Mutating an antibody Fv against a toxin-antitoxin protein

The target is the cytotoxic translational repressor of a toxin-antitoxin stability system.

Target sequence: MNKINWTSKATKQARKLDRPVRVAIVDAVEQLAEMPDCQNVKALTNHLYGYRLRVGNYRVLFDWDGSIKIVEIQEVRKRDERTY

Starting Fv, with VH and VL each numbered sequentially: VH: EVQLQQSGGELAKPGASVKMSCKSSGYTFTLYMMHWAKQAAGAGLEWIGYIFPLIGSIAYNAAFKGKATLAADKSSSTAYMAAAALTSEDSAVYYCARADDDNQIYWGQGTTLTVSS VL: DVLMTQAPLTLPVSLGDQASISCRSSQALPEDPGNSDIEWYLQKPGQSPALLIYKISNRASGVPDRFSGSGSGTDFTLKISRVEAEDLGVYYCFQEREDEDTFGGGTKLEIK

Structure prediction before any mutation:
């Protein structure tokens, strides 16, 4: 099981979401403890972060280090915004 | 209505530890960040750190790393701040404050800590 | 670390005067301003701080329109168009950033 860590940036982005979205994002992120065996995850190429989790109209950008079993949540963004 | 009720004033000896509380009501505790700030007598406000109970995220001002410890108890809707190895420089009023959606913030009434030999 | 420097430290005024308080950040706001914020607080004697301005220029709920905020980059200003007795107290600027949050040193608005 991976430990889920949130950066201050991602934490503050999540705080600013509407309450139902905030809960949905957090619930979906908790499933990343099962990386690499996760649904709605895509590995990214040519990107600042390694992976994307899709949650409705939102994307969760994260890094995963399987050797130390850490998932680090880097950004939470709406899908029609800039990629980063 | 949103309320933050802080624990009562503390009198402590140098070298002791203290744990103060901030009990919230009128909102869903876990969904909001809780900030802590220090205000020594005659001084300005100093940000200590935050805790976001929904995700367990905590951050500290570098000046308070090793001094302050933040925690939250989801079942009692209570945030805590502990301070260790107290000195007279830790004497201050300590506030909790709930961050919001950019147009409202709620402050507790403050907890006065006095450290004297 | 980011520092917020306020000026003046004490601002004596007569009731009805315009007041202007400045706050300078040691670093410009990040290129993504959606994650960063400049706020202004008023702390009246014996009270907890209260939010006046968020996102540089937006008045918080219930704040009179005689309060205005402005600024960009490293320089930010709070103005009070006509000071009333209820406006007296200590004003703090506050910067929310990705990694840290910081208060300014405060400006005491008082009757001269």
């Amino acid at each position: 099981m991976n430990k889920i860590n949130w950066t201050s940036k991602a934490t503050k982005q999540a705080r600013k979401l509407d309450r139902p979205v905030r809960v949905a994002i957090v619930d979906a992120v908790e499933q990343l403890a099962e990386m690499p065996d996760c649904q709605n995850v895509k590995a990214l190429t040519n990107h600042l972060y390694g992976y994307r989790l899709r949650v409705g109209n939102y994307r969760v950008l994260f890094d995963w280090d399987g050797s130390i079993k850490i998932v680090e949540i880097q950004e939470v963004r709406k899908r029609d915004e800039r990629t980063y | 209505e949103v309320q933050l009720q802080q624990s009562g004033g503390e009198l402590a000896k140098p070298g002791a530890s203290v744990k103060m509380s901030c009990k919230s009501s009128g909102y869903t505790f876990t969904l909001y960040m809780m900030h802590w700030a220090k205000q020594a007598a005659g001084a300005g406000l100093e940000w200590i750190g935050y805790i976001f109970p929904l995700i367990g995220s905590i951050a500290y001002n570098a000046a308070f790393k090793g001094k302050a410890t933040l925690a939250a108890d989801k079942s009692s809707s209570t945030a805590y701040m502990a301070a260790a190895a107290l000195t007279s420089e830790d004497s201050a009023v300590y506030y909790c404050a709930r961050a919001d959606d950019d147009n409202q913030i709620y402050w507790g009434q403050g907890t006065t800590l006095t450290v004297s030999s | 670390d980011v520092l917020m420097t306020q000026a003046p430290l004490t601002l004596p005024v007569s009731l009805g005067d315009q007041a202007s308080i400045s706050c300078r950040s040691s670093q410009a706001l990040p290129e993504d301003p959606g994650n960063s914020d400049i706020e202004w607080y008023l702390q009246k004697p014996g009270q907890s701080p209260a939010l006046l301005i968020y996102k540089i220029s937006n008045r918080a709920s219930g704040v009179p329109d005689r309060f205005s905020g402005s600024g960009s980059g490293t320089d930010f200003t709070l103005k009070i168009s006509r000071v009333e007795a209820e406006d007296l107290g200590v004003y703090y600027c506050f910067q929310e950033r990705e990694d840290e949050d910081t208060f300014g040193g405060g400006t005491k608005l008082e009757i001269k």

Every structure and binding outcome described here is a computational prediction, not a measurement.

What happens with F to L at position 52 and L to F at position 54, both in VH CDR2?

Prediction: The pair is expected to hurt binding badly, so the starting design remains the template. There, VH F52 rests against target T11 and R15, and VH L54 against target R22 and V26. The candidate has no reliable modelled pose. The placement of the aromatic ring may matter, but neither mutation can be blamed alone.

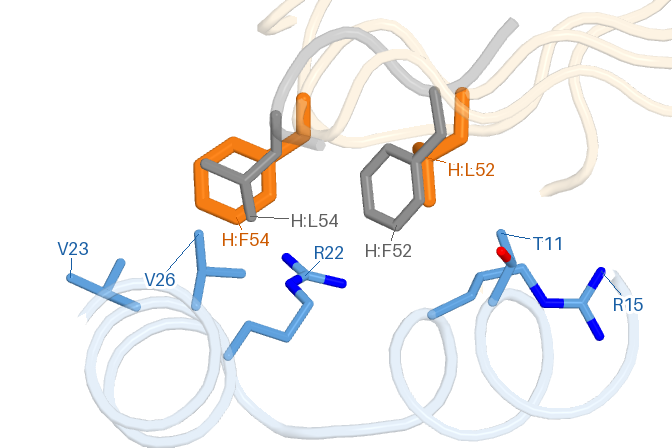
VH F to L at position 52 and L to F at position 54, with old side chains gray, new ones orange, and target residues including T11, R15 and R22 blue. Throughout, dashed lines are the polar contacts of just the one model drawn; the discussion ignores those that don't recur across predictions.

How does N to V at position 35, in VL CDR1, affect binding?

Prediction: It is predicted to strengthen binding, and this candidate becomes the template. The asparagine only grazes target K9, Q13 and K16, whereas valine packs against K9 and Q13. A nonpolar group probably suits the carbon stretches of these long polar side chains. Meanwhile, VL E96 moves a salt bridge from target K12 to K16.

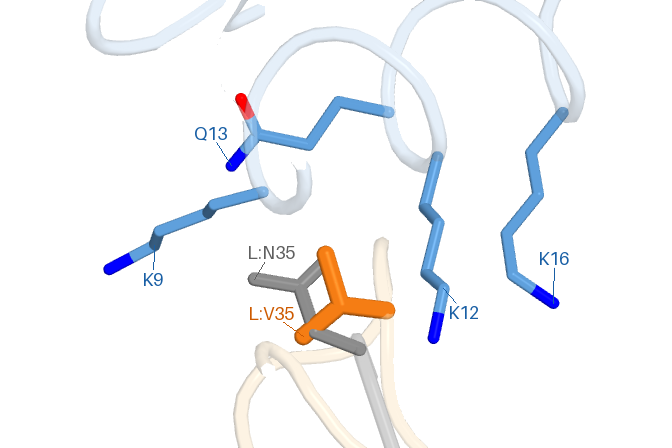
VL N to V at position 35, with target K9, K12, Q13 and K16.

What follows from G to Y at position 34 and V to F at position 35 in VL?

Prediction: Together they are expected to help, and both enter the template. VL Y34 lies against target Q13 and R77 and makes a backbone hydrogen bond to K16, where glycine made little contact. VL F35 adds target K12 to its partners. The extra buried surface plausibly outweighs a lost contact between VH L54 and target R22.

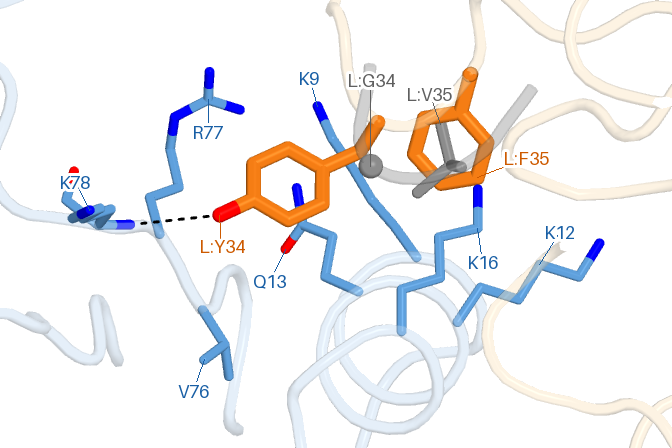
VL G to Y at position 34 and V to F at position 35, with target K9, K12, Q13, K16 and R77.

What does Y to L at position 34 of VL do?

Prediction: It is predicted to weaken binding sharply, so tyrosine stays. The ring that meets target Q13 and R77 is gone, and no dependable complex emerges. Lost packing cannot be the whole explanation, since earlier designs dock with glycine here.

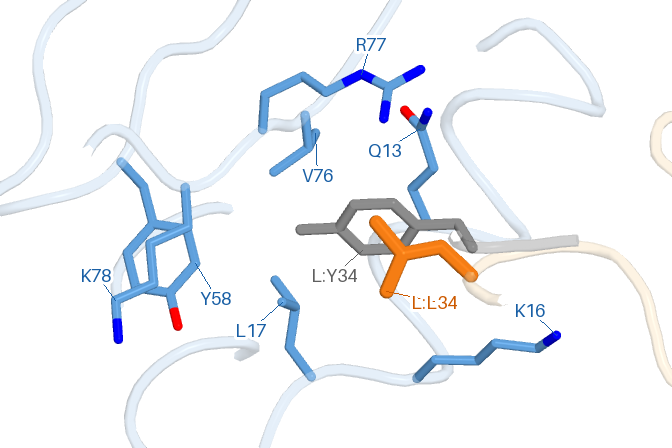
VL Y to L at position 34, with target Q13, K16 and R77.

How does a candidate fare with VH F to L at position 52, I to M at position 55 and D to V at position 101, plus VL Y to Q at position 34?

Prediction: The set is expected to hurt greatly and is dropped. VH M55 gains target A14 and R22, but VH L52 keeps only T11, losing R15 and R22. In VH CDR3, the uncharged V101 cannot keep the salt bridge to target R22, and VL Q34 gives up packing against target Q13 and R77. These losses seem to outweigh methionine's longer reach.

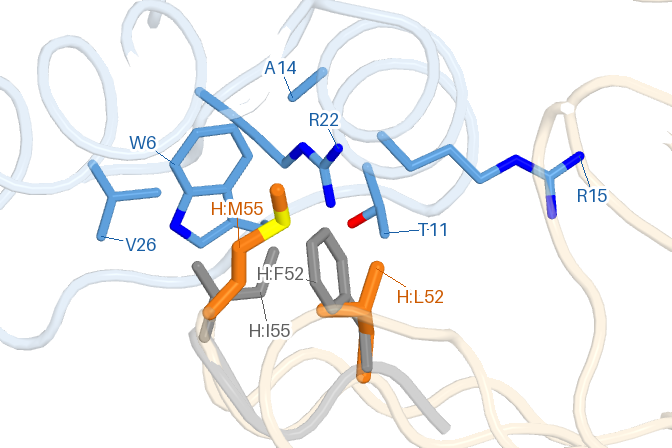
VH I to M at position 55 and F to L at position 52, with target W6, T11, R15 and R22.

What about VH Y to T at position 32, with VL D to N at position 32, E to D at position 98 and D to R at position 99?

Prediction: Binding is predicted to weaken severely, and the template stands. In the template, VL D32 and E98 form salt bridges with target R77 and K9, respectively, while the other two residues hardly engage. Making VL less negative beside a positive surface may be costly, but the candidate's pose is too uncertain to tell.

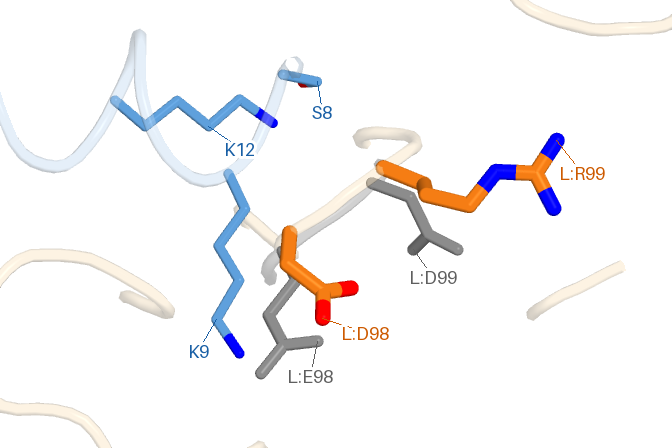
VL E to D at position 98 and D to R at position 99, with target S8, K9 and K12.

What is the effect of F to V at position 35 and E to D at position 96 in VL?

Prediction: This pair is expected to hurt considerably and is not kept. VL V35 and, in CDR3, D96 both lose packing against target K12, although D96 forms salt bridges with K12, R15 and K16. The shorter acid keeps its charge but offers less carbon surface, which suggests that an extra salt bridge need not repay lost packing.

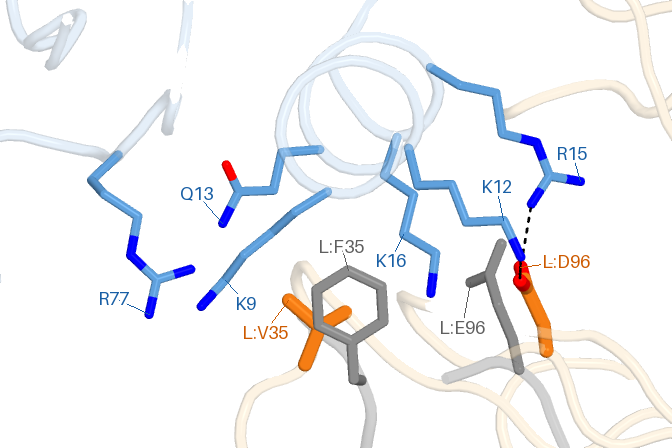
VL F to V at position 35 and E to D at position 96, with target K9, K12, R15 and K16.

How does binding respond to VH S to T at position 57 with VL Y to R at position 34?

Prediction: It is predicted to weaken markedly, leaving the template unchanged. VH T57 contacts target T11 much as serine does. VL R34 gains a salt bridge to target E81, but loses tyrosine's packing and brings positive charge near target R77. VL F35 also loses target K9 and K12. Arginine is the likelier cause, though it is not tested alone.

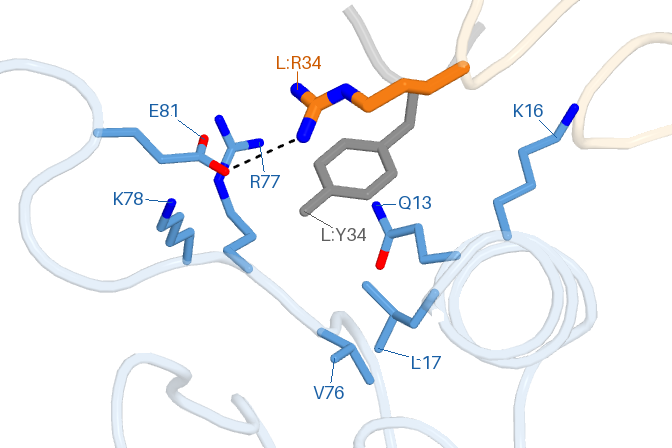
VL Y to R at position 34, with target Q13, K16, R77 and E81.

What results from VH L to Q at position 31, with VL Y to E at position 34, F to Y at position 35 and E to K at position 100?

Prediction: The combination is expected to hurt badly and is set aside. VH Q31 loses leucine's contact with target V23. VL E34 merely brushes target K16, VL Y35 trades target K9 and K12 for R77, and VL position 100 stays peripheral. The salt bridge from VH D101 to target R22 also disappears, so the cost may be spread across both chains.

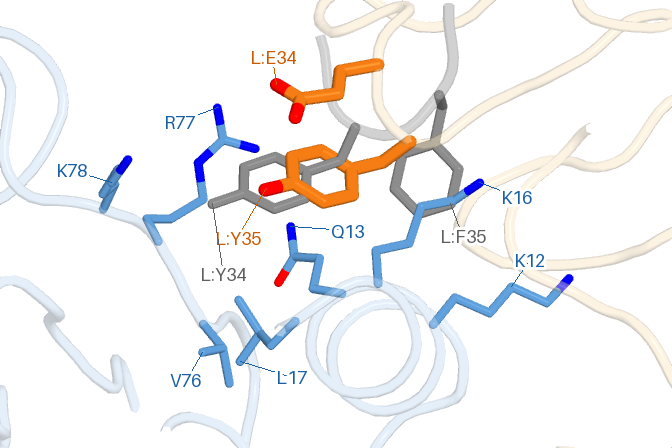
VL F to Y at position 35 and Y to E at position 34, with target K12, Q13, K16 and R77.

What does F to I at position 35 of VL do?

Prediction: It is predicted to weaken binding, so the template keeps phenylalanine. Isoleucine holds target K9 and Q13 but misses K12, while target K16 loses its hydrogen bond to VL Y34 and its salt bridge to VL E96. Both side chains are hydrophobic, so shape probably makes the difference in this setting.

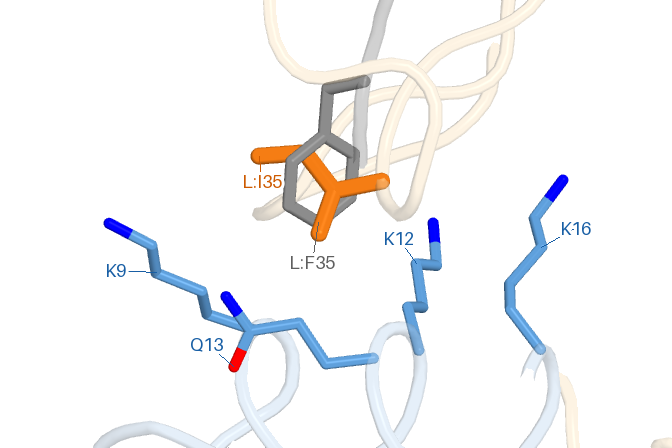
VL F to I at position 35, with target K9, K12, Q13 and K16.

How does Y to W at position 34 of VL fare?

Prediction: It is expected to hurt and is not adopted. Tryptophan keeps the backbone hydrogen bond to target K16 and lies against Q13, K16 and L17, but leaves R77. The penalty is milder than with leucine, perhaps because an aromatic face remains.

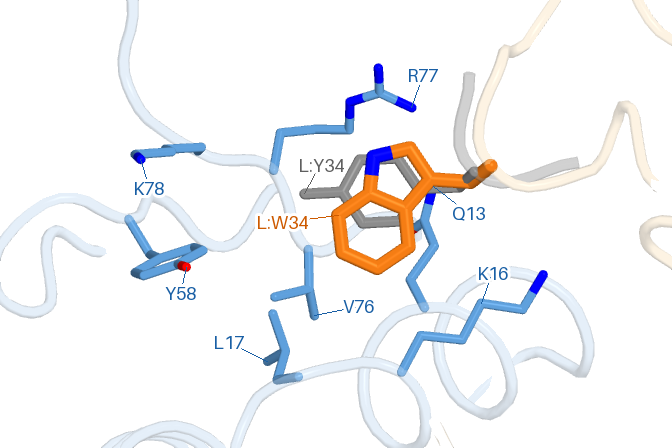
VL Y to W at position 34, with target Q13, K16, L17 and R77.

What happens with VH Y to N at position 50 and D to G at position 101, plus VL E to S at position 98 and E to D at position 100?

Prediction: These mutations are predicted to weaken binding greatly, and none is kept. They remove the VH Y50 ring from target S8, T11 and K12, along with the acids that pair with target R22 (VH D101) and K9 (VL E98). VL E100 has little contact to lose. No trustworthy pose is found, possibly because several anchors vanish at once.

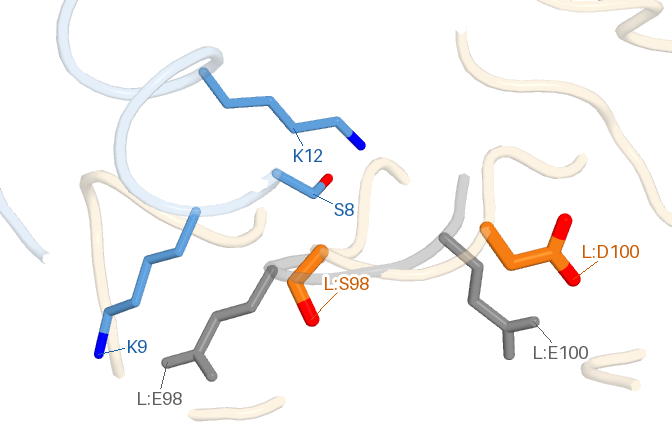
VL E to S at position 98 and E to D at position 100, with target S8, K9 and K12.

What comes of Y to N at position 34 of VL?

Prediction: It is expected to hurt severely, and the template stands. Asparagine preserves the backbone hydrogen bond to target K16 but loses the packing against Q13 and R77. This suggests that tyrosine's value lies in its side chain.

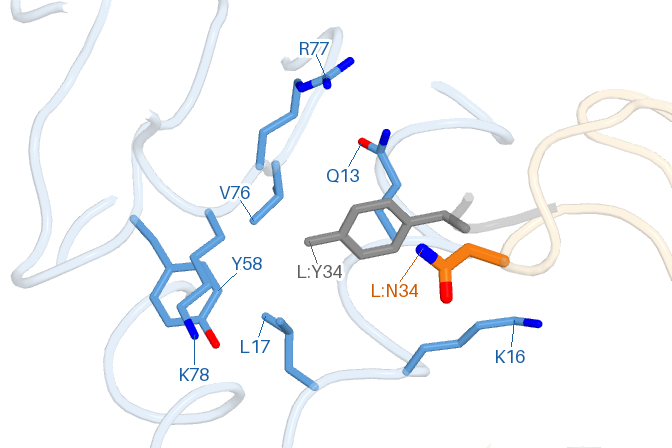
VL Y to N at position 34, with target Q13, K16 and R77.

How does a candidate fare with VH T to S at position 30 and S to A at position 57, plus VL P to E at position 30 and F to V at position 35?

Prediction: The set is predicted to strengthen binding, and all four mutations enter the template. VH A57 still touches target T11 but loses serine's hydrogen bond. VL V35 holds target K9 and K12 without Q13, and neither position 30 makes lasting contact. VH L54 regains target R22, while VH M33 and VL Y34 lose some interactions. The contacts do not explain the gain. VL E30 might alter the loop's shape or favor the target's positive charge, but its effect is not isolated.

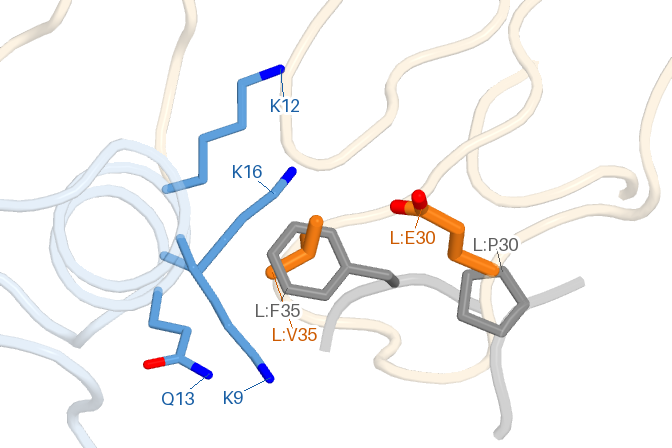
VL F to V at position 35 and P to E at position 30, with target K9, K12, Q13 and K16.

What about VH M to W at position 33, F to W at position 52 and D to V at position 101, with VL E to Q at position 98?

Prediction: This is expected to hurt greatly, and the template is retained. In it, VH M33 and F52 both press against target R15, VH D101 pairs with target R22, and VL E98 lies along target K9. The candidate cannot be placed with confidence. Two tryptophans may crowd R15, and removing two acids may reduce attraction.

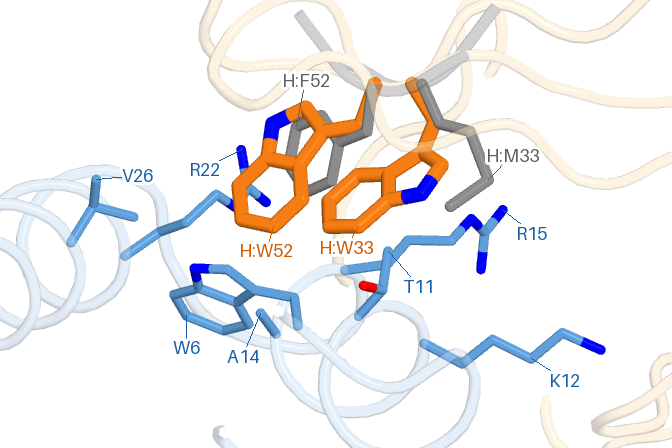
VH F to W at position 52 and M to W at position 33, with target T11, K12, R15 and R22.

The best design overall carries VH T to S at position 30 and S to A at position 57, with VL P to E at position 30, G to Y at position 34 and N to V at position 35. It has a confidently modelled interface and is predicted to bind far better than the starting Fv.

Final sequence: VH: EVQLQQSGGELAKPGASVKMSCKSSGYTFSLYMMHWAKQAAGAGLEWIGYIFPLIGAIAYNAAFKGKATLAADKSSSTAYMAAAALTSEDSAVYYCARADDDNQIYWGQGTTLTVSS VL: DVLMTQAPLTLPVSLGDQASISCRSSQALEEDPYVSDIEWYLQKPGQSPALLIYKISNRASGVPDRFSGSGSGTDFTLKISRVEAEDLGVYYCFQEREDEDTFGGGTKLEIK

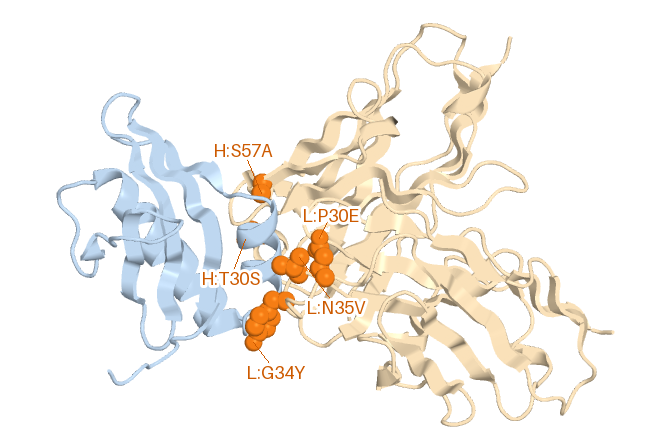
The final complex, with the target pale blue, the binder pale orange and side chains that differ from the start as orange spheres.

The predictions favor a binder that packs against this target's lysine- and arginine-rich helices while offering them negative charge. The clearest evidence is in VL CDR1. Position 34 favors tyrosine, beside target Q13 and K16, over tryptophan and especially over leucine or asparagine. Position 35 favors a nonpolar side chain near target K9: valine and phenylalanine each appear in improved candidates, while isoleucine falls short of phenylalanine.

In the final model, VH L31, M33, Y50, F52, L54, I55 and A57 supply nonpolar and aromatic packing, much of it around target T11 and R15. VH D101, VL E96 and VL D101 pair with target R22, R15 and K12, respectively. Support for these positions is less direct, since none is mutated alone. With that caution, the predictions favor keeping the VH Y50 and F52 rings, and avoiding mutations that remove or shorten the interface acids or add positive charge nearby.